Researcher: How does the starting design, a 70-residue minibinder, sit on its target, cytochrome b-c1 complex subunit 7 from Bemisia tabaci?

Target sequence: MSVAYGRAFGRAPKFSHSLRKWAWSISGFKEYGLYHDDALHVDPIVEKALTRIPEDVRNARNHRIIRATQLSLMQRILPKEEWTTFEDDQKNRYLWKAIHDVVKEIDEENHWDKKY

Starting design: HHHHHIRERLREKIIIIIILLIIVHILFNRAAASSSDHSAELSHRLRLFRMRLYQELLDLLERLDELDDQ

Modelled complex:
């Protein structure tokens, strides 16, 4: 997932906008105030990408995750006024470029190692 | 020829993930309506699973878009 996600950076989806928006609506991100990137599995690539984003972005991410976990355990959701929207998520893919850059570095290292 | 085979397999996986996402959504809503301690843990696990299913759906759609760019 993280490798494929990083490689897709800069590509605009050509089709499936309605499908993506519908899937967002039932996936549970909006009610818990989460962005897609908040819920990425933390593998070594994502872990490295997290070191490359600004500290305030990383701190805000941590707050959203802690809040969402507490809400879920209490079986509560945010008031609708606080829900994240599909459009907010599209604008807040804060890990996407960092993951792309990490994947690119790994691909370049592998290419160089194989060659020599 | 290989693109038709790969594209069709991606479409099949996308359909399966959509069906799973709907099922998990329904199960989550039932668990979230309950006030038992077991339902709270189940709700948390289903929340995480829904989010992973959504992310996998996006990955499959991106892979399908790559093939259509050919």
């Amino acid at each position: 997932m993280s490798v494929a996600y990083g490689r897709a950076f800069g590509r605009a989806p050509k089709f499936s906008h309605s499908l993506r928006k519908w899937a967002w609506s039932i996936s549970g991100f909006k009610e818990y105030g989460l962005y897609h990137d908040d819920a990425l599995h933390v593998d070594p690539i994502v872990e490295k990408a997290l070191t490359r984003i600004p500290e305030d972005v990383r701190n805000a991410r941590n707050h959203r995750i802690i809040r969402a976990t507490q809400l879920s355990l209490m079986q509560r959701i945010l008031p609708k006024e606080e829900w994240t929207t599909f459009e907010d998520d599209q604008k807040n893919r804060y890990l996407w470029k960092a993951i792309h850059d990490v994947v690119k570095e790994i691909d370049e290292e592998n290419h160089w190692d194989k060659k020599y | 020829h290989h693109h038709h085979h790969i594209r069709e397999r991606l479409r099949e996986k996308i359909i399966i993930i959509i069906i799973l996402l709907i099922i998990v959504h329904i199960l989550f809503n039932r668990a979230a309506a309950s006030s038992s301690d077991h339902s709270a843990e189940l709700s948390h696990r289903l929340r995480l699973f829904r989010m992973r299913l959504y992310q996998e759906l996006l990955d499959l759609l991106e892979r399908l878009d790559e093939l259509d760019d050919q």

Modeller: Every structure and binding effect here is computed rather than measured. The binder lays two helices against the target. On the first, I18, L21, I22 and H25 cover the target's L19, W22, A23 and I26. On the second, M51, Y54, Q55, L58 and L61 follow a largely hydrophobic surface, while D65, E66 and D69 pair with the target's R20, R11 and K14. Each variant is compared with the reference, the best design so far.

Researcher: What does F28M/D65E do?

Modeller: In the first helix, F28 rests on target Y32, and in the second, D65 forms a salt bridge with target R20. Predicted binding is about the same, so the reference stays. M28 has no stable partner, while E65 keeps the bridge and reaches target P13, K14 and F15, hydrogen bonding to the backbone of the latter two. Gains and losses may cancel.

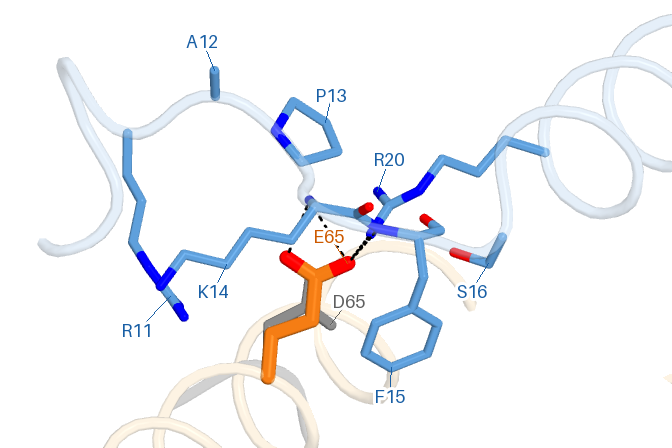
D65E, with the old side chain gray, the new one orange and target residues, including P13, K14, F15 and R20, blue. These views use one predicted model apiece and draw its polar contacts as dashes; a bond that most other predictions lack is treated as absent in the text.

Researcher: And Q55L, in the middle of the second helix?

Modeller: Q55 touches target M1, H36 and L40 and hydrogen bonds to the backbone of H36 and A39. The variant is predicted to bind more weakly and is dropped. Leucine lies against target F29, H36 and A39, but its side chain cannot hydrogen bond. That may explain the loss, along with the disappearance of distant bonds to target Q75.

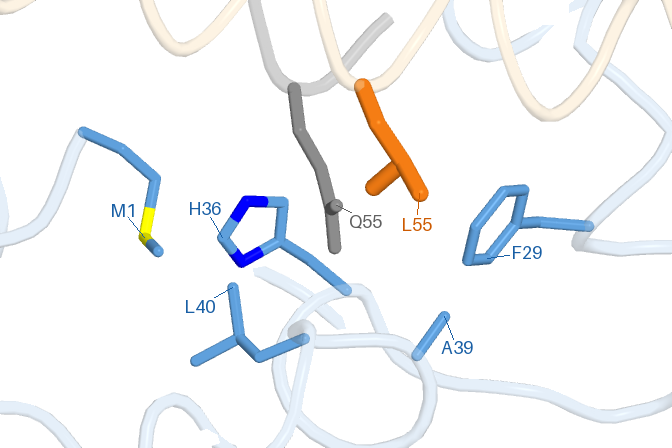
Q55L with target M1, F29, H36, A39 and L40.

Researcher: What about R50W/E62D on the same helix?

Modeller: R50 bonds to the backbone of target I26 and leans on S27, while E62 touches target A8. The modelled interface deteriorates sharply, and the binder cannot be placed reliably. Tryptophan may be too bulky here, but neither substitution is seen alone.

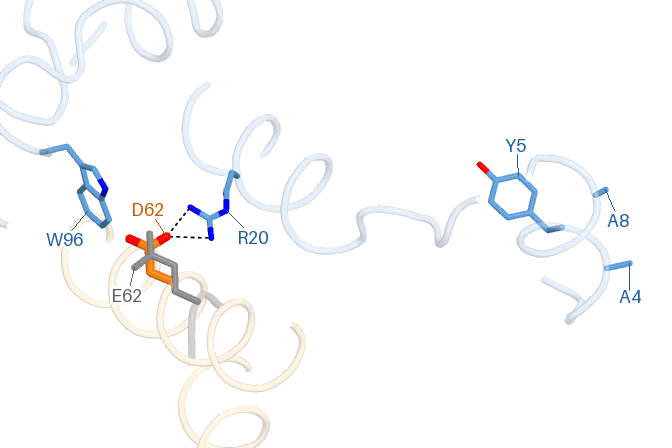
E62D with target A4, Y5, A8 and R20.

Researcher: What happens with E66R?

Modeller: E66, near the binder's C-terminus, lies against target R11 in a salt bridge. The variant is predicted to bind more tightly and becomes the reference. Arginine packs along target R7 and R11 and hydrogen bonds to the backbone of R7. Its reach and hydrogen bond donors may outweigh the cost of a positive charge beside R11.

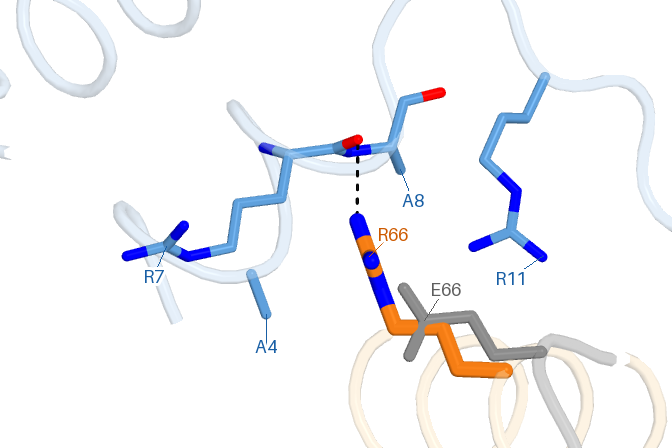
E66R with target A4, R7, A8 and R11.

Researcher: On that background, how does R50K/Q55L fare?

Modeller: Both old residues bond to the target's backbone, R50 at I26 and Q55 at H36 and A39. The modelled interface improves, so both substitutions join E66R in the reference. K50 keeps the I26 bond, and L55 meets target F29, H36 and A39. Binder M51 gains contact with target Y32 and a bond between its backbone and that of target S27. Since Q55L alone is unfavorable in the starting design, its effect seems to depend on context. Perhaps the smaller lysine lets the helix settle, although no variant isolates it.

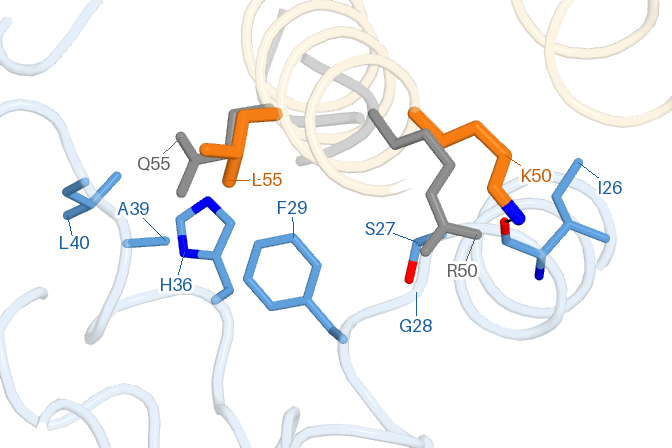
R50K/Q55L with target I26, S27, F29, H36 and A39.

Researcher: What does M51Y/E62L give?

Modeller: In the reference, M51 fits against target G28, F29 and Y32, and E62 touches target Y5. This variant is predicted to bind much more weakly. Y51 bonds to the backbone of target G28 but loses the S27 backbone bond and the Y32 contact, while L62 moves to target A8. A rigid ring may fit less well than flexible methionine, though either substitution could be responsible.

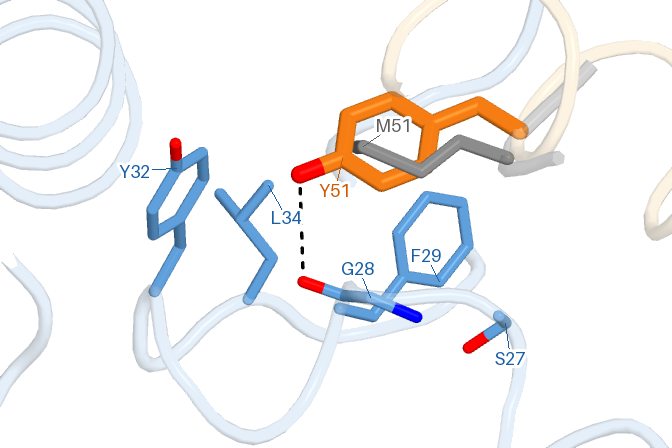
M51Y with target S27, G28, F29, Y32 and L34.

Researcher: And R63L?

Modeller: R63, on the second helix, touches target A4. Predicted binding is essentially unchanged, and the reference stands. Leucine makes the same contact, which suggests that it needs no charge.

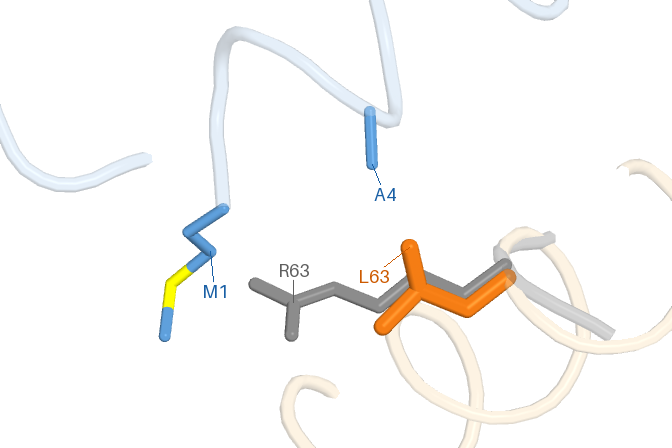
R63L with target M1 and A4.

Researcher: What about E56P?

Modeller: E56 sits within the second helix and has no lasting contact with the target. The modelled interface deteriorates. Proline finds no partner either, and new contacts elsewhere, with target I77 and R20, do not explain the decline. A likely cause is strain in the helix, because proline lacks the backbone amide hydrogen that helical bonding needs.

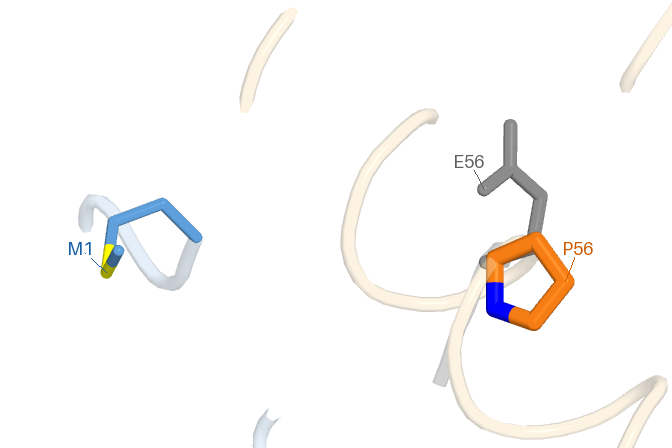
E56P with target M1.

Researcher: How does A40H compare?

Modeller: A40, near the start of the second helix, only grazes target Q75. Predicted binding stays level, so alanine remains. Histidine rests against Q75 and bonds to its backbone, so an added hydrogen bond need not bring a gain, perhaps because it replaces bonds to water.

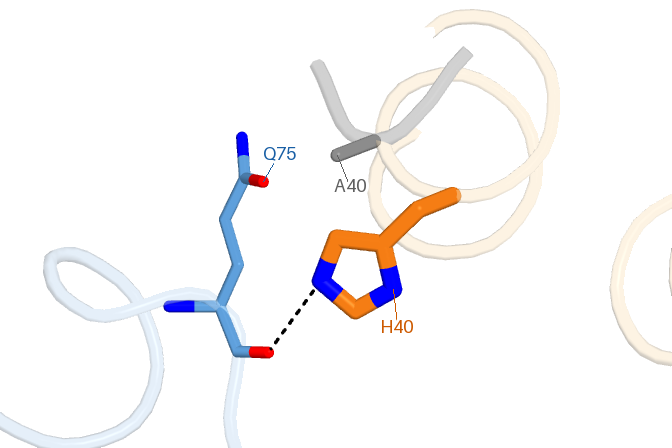
A40H with target Q75.

Researcher: What does E62K do?

Modeller: E62 lies against target Y5. The variant is predicted to bind more weakly. Lysine gives up that contact and merely brushes target R20, while binder R66 comes away from target R7. Another positive charge may be unwelcome near these arginines.

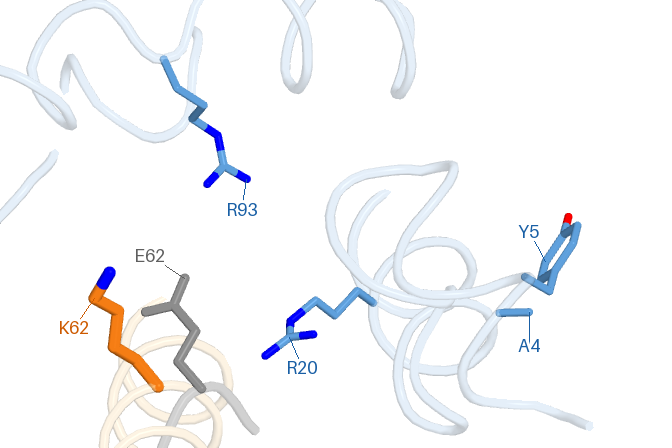
E62K with target A4, Y5, R20 and R93.

Researcher: And its neighbour, with L61E?

Modeller: L61 nestles among target S16, L19 and R20. The modelled interface deteriorates greatly. Glutamate bonds to the backbone of target K14 and F15 and pairs with R20, but binder D65 loses its own bridge to R20, and binder I18 leaves target L19. The new polar contacts apparently cannot repay the lost hydrophobic packing.

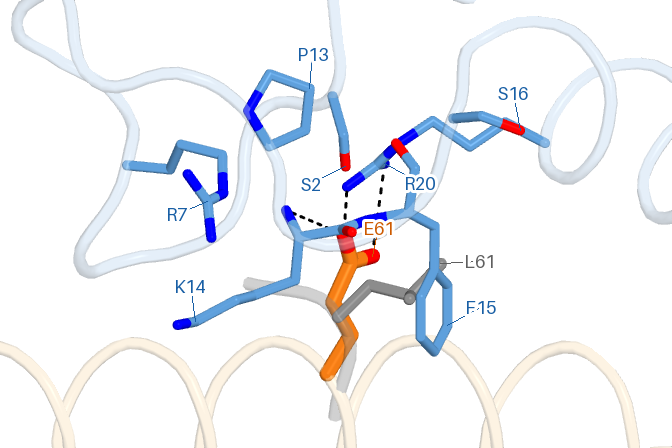
L61E with target K14, F15, S16 and R20.

Researcher: How about E41Q/L58M?

Modeller: Both are on the second helix, where E41 skims target Q75 and L58 touches target H36. Predicted binding is much the same, and neither is kept. Q41 stays marginal, and M58 retains H36 while adding target R20, though binder R66 loses its packing on target R7. Methionine seems an adequate hydrophobic stand-in.

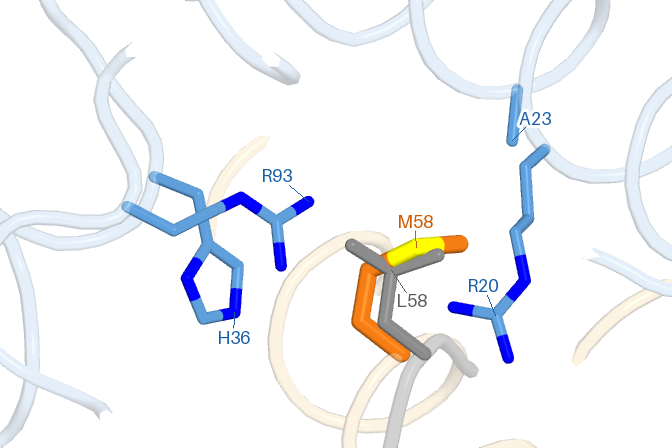
L58M with target R20, A23, H36 and R93.

Researcher: What happens with Y54L/L61Y?

Modeller: Y54 lies across target A23, W24, S27 and F29, and L61 against S16, L19 and R20. The variant is predicted to bind far more weakly. L54 keeps the same partners, but Y61 makes only glancing contacts, and binder D65 parts from target R20. That suggests a poor fit for tyrosine at 61, although the smaller side chain at 54 may also contribute.

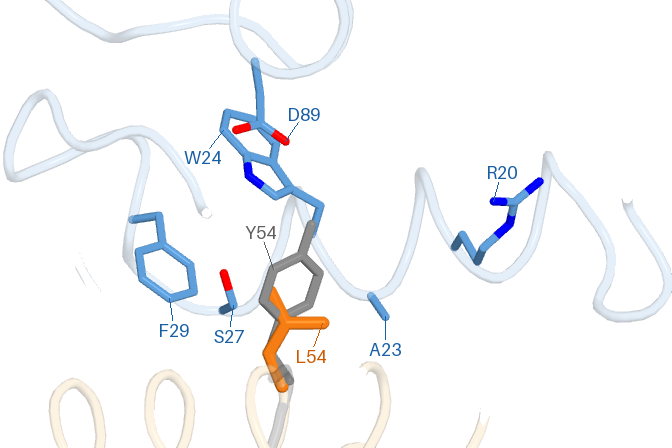
Y54L with target A23, W24, S27 and F29.

Researcher: And E56Q/D69A?

Modeller: E56 has no regular partner, whereas D69, at the binder's tip, forms salt bridges with target R11 and K14. Predicted binding hardly moves, and the reference stays. Neither new residue holds a target contact. Those bridges appear dispensable, perhaps because a helix end is mobile and exposed to water.

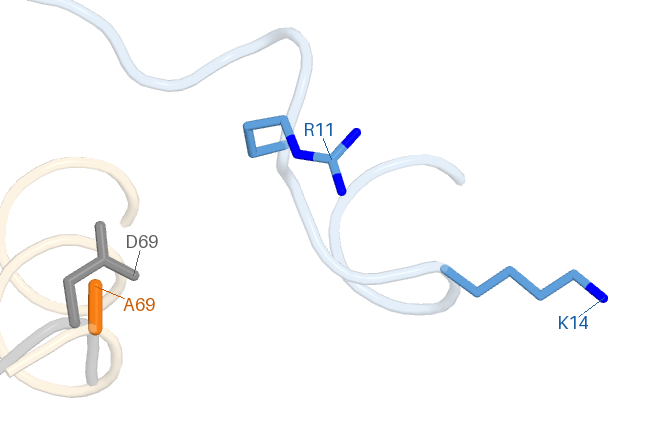
D69A with target R11 and K14.

Researcher: What does the charge reversal E41K give?

Modeller: E41 has only a faint contact with target Q75. The modelled interface is no better or worse, so glutamate stays. Lysine is just as loosely engaged, suggesting that charge matters little at this edge.

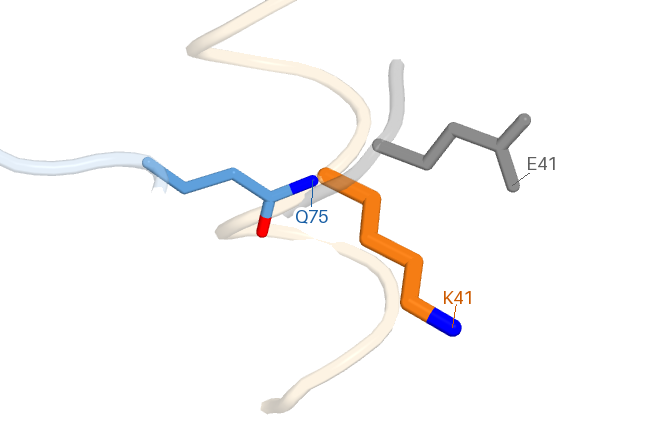
E41K with target Q75.

Researcher: How does L21W/D68L fare?

Modeller: L21, on the first helix, sits against target W22 and I26, while D68, near the C-terminus, just reaches target K14. The modelled interface deteriorates severely, leaving no dependable bound arrangement. Tryptophan could crowd the target's helix, but that is an inference, and D68L may share the blame.

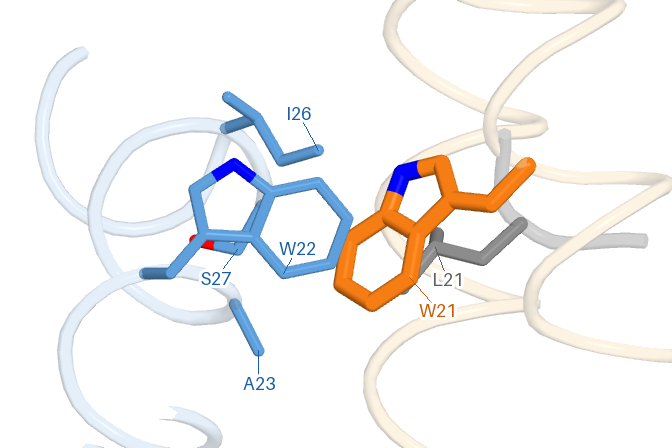
L21W with target W22, A23, I26 and S27.

Researcher: What about L61Y/D65Y?

Modeller: L61 contacts target S16, L19 and R20, and D65 pairs with that same arginine. The variant is predicted to bind much more weakly. Y61 shifts to target F15, and Y65 to target A8, R11 and K14. The rings seem unable to replace the combination of compact packing and charge pairing around R20.

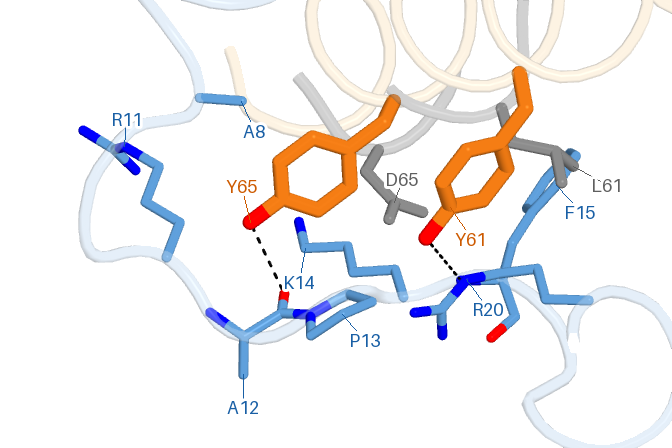
L61Y/D65Y with target A8, R11, K14, F15 and R20.

Researcher: And K50P/Y54N?

Modeller: K50 bonds to the backbone of target I26, and Y54 covers target A23, W24, S27 and F29. The modelled interface deteriorates drastically, with no trustworthy placement of the binder. Proline probably disturbs the helix, and asparagine offers little nonpolar surface, but their effects cannot be separated.

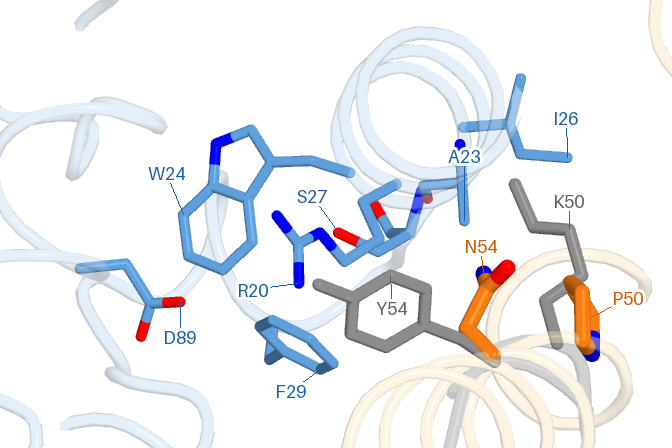
K50P/Y54N with target A23, W24, I26, S27 and F29.

Researcher: What does L61K do?

Modeller: The leucine occupies the patch formed by target S16, L19 and R20. This variant is predicted to bind far more weakly. Lysine turns to target F15, and binder I18, L21 and D65 lose their respective contacts with target L19, W22 and R20. Since both charges fare badly here, as do both variants containing tyrosine, leucine's shape and hydrophobicity probably help seat both helices.

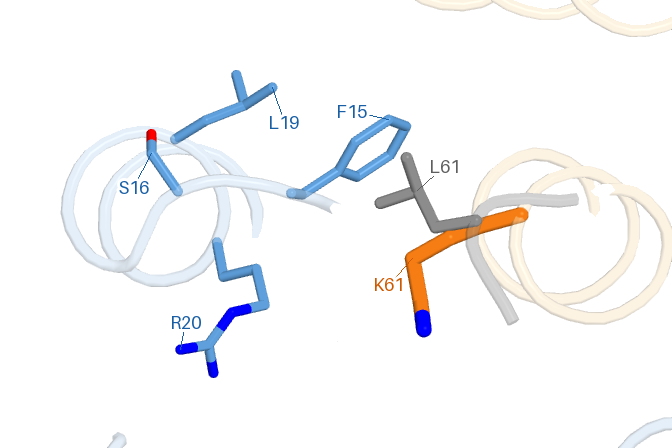
L61K with target F15, S16, L19 and R20.

Researcher: Which design is best overall?

Modeller: The one carrying R50K/Q55L/E66R. It is predicted to bind more tightly than the starting design, and its interface is modelled with confidence.

Final design: HHHHHIRERLREKIIIIIILLIIVHILFNRAAASSSDHSAELSHRLRLFKMRLYLELLDLLERLDRLDDQ

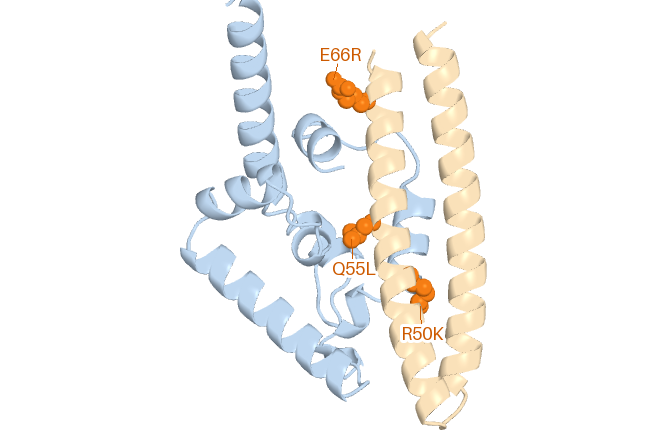
The final complex, with the target pale blue, the binder pale orange and the R50K/Q55L/E66R side chains as orange spheres.

Researcher: So what does this target want from a binder?

Modeller: The predictions favor a hydrophobic face spanning both helices. Binder I18, L21 and I22 supply aliphatic packing around target W22, while flexible M51, aromatic Y54 and L55 gather around target F29. The clearest preference is for leucine at binder position 61, against target S16, L19 and R20. Position 58 appears to accept leucine or methionine.

Around that core, they favor an acidic residue at 65 for target R20, arginine at 66 beside target R7, and glutamate over lysine at 62. Lysine at 50, bonding to the target's backbone, is favored together with leucine at 55. Positions 40, 41, 63 and 69 tolerate the substitutions tried.

They argue against a charge at 61 and proline within the second helix. Large aromatic replacements at 21, 50, 51, 61 and 65 also look risky, although each appears only alongside another substitution. Above all, the predictions favor preserving the hydrophobic fit over adding hydrogen bonds or salt bridges at its expense.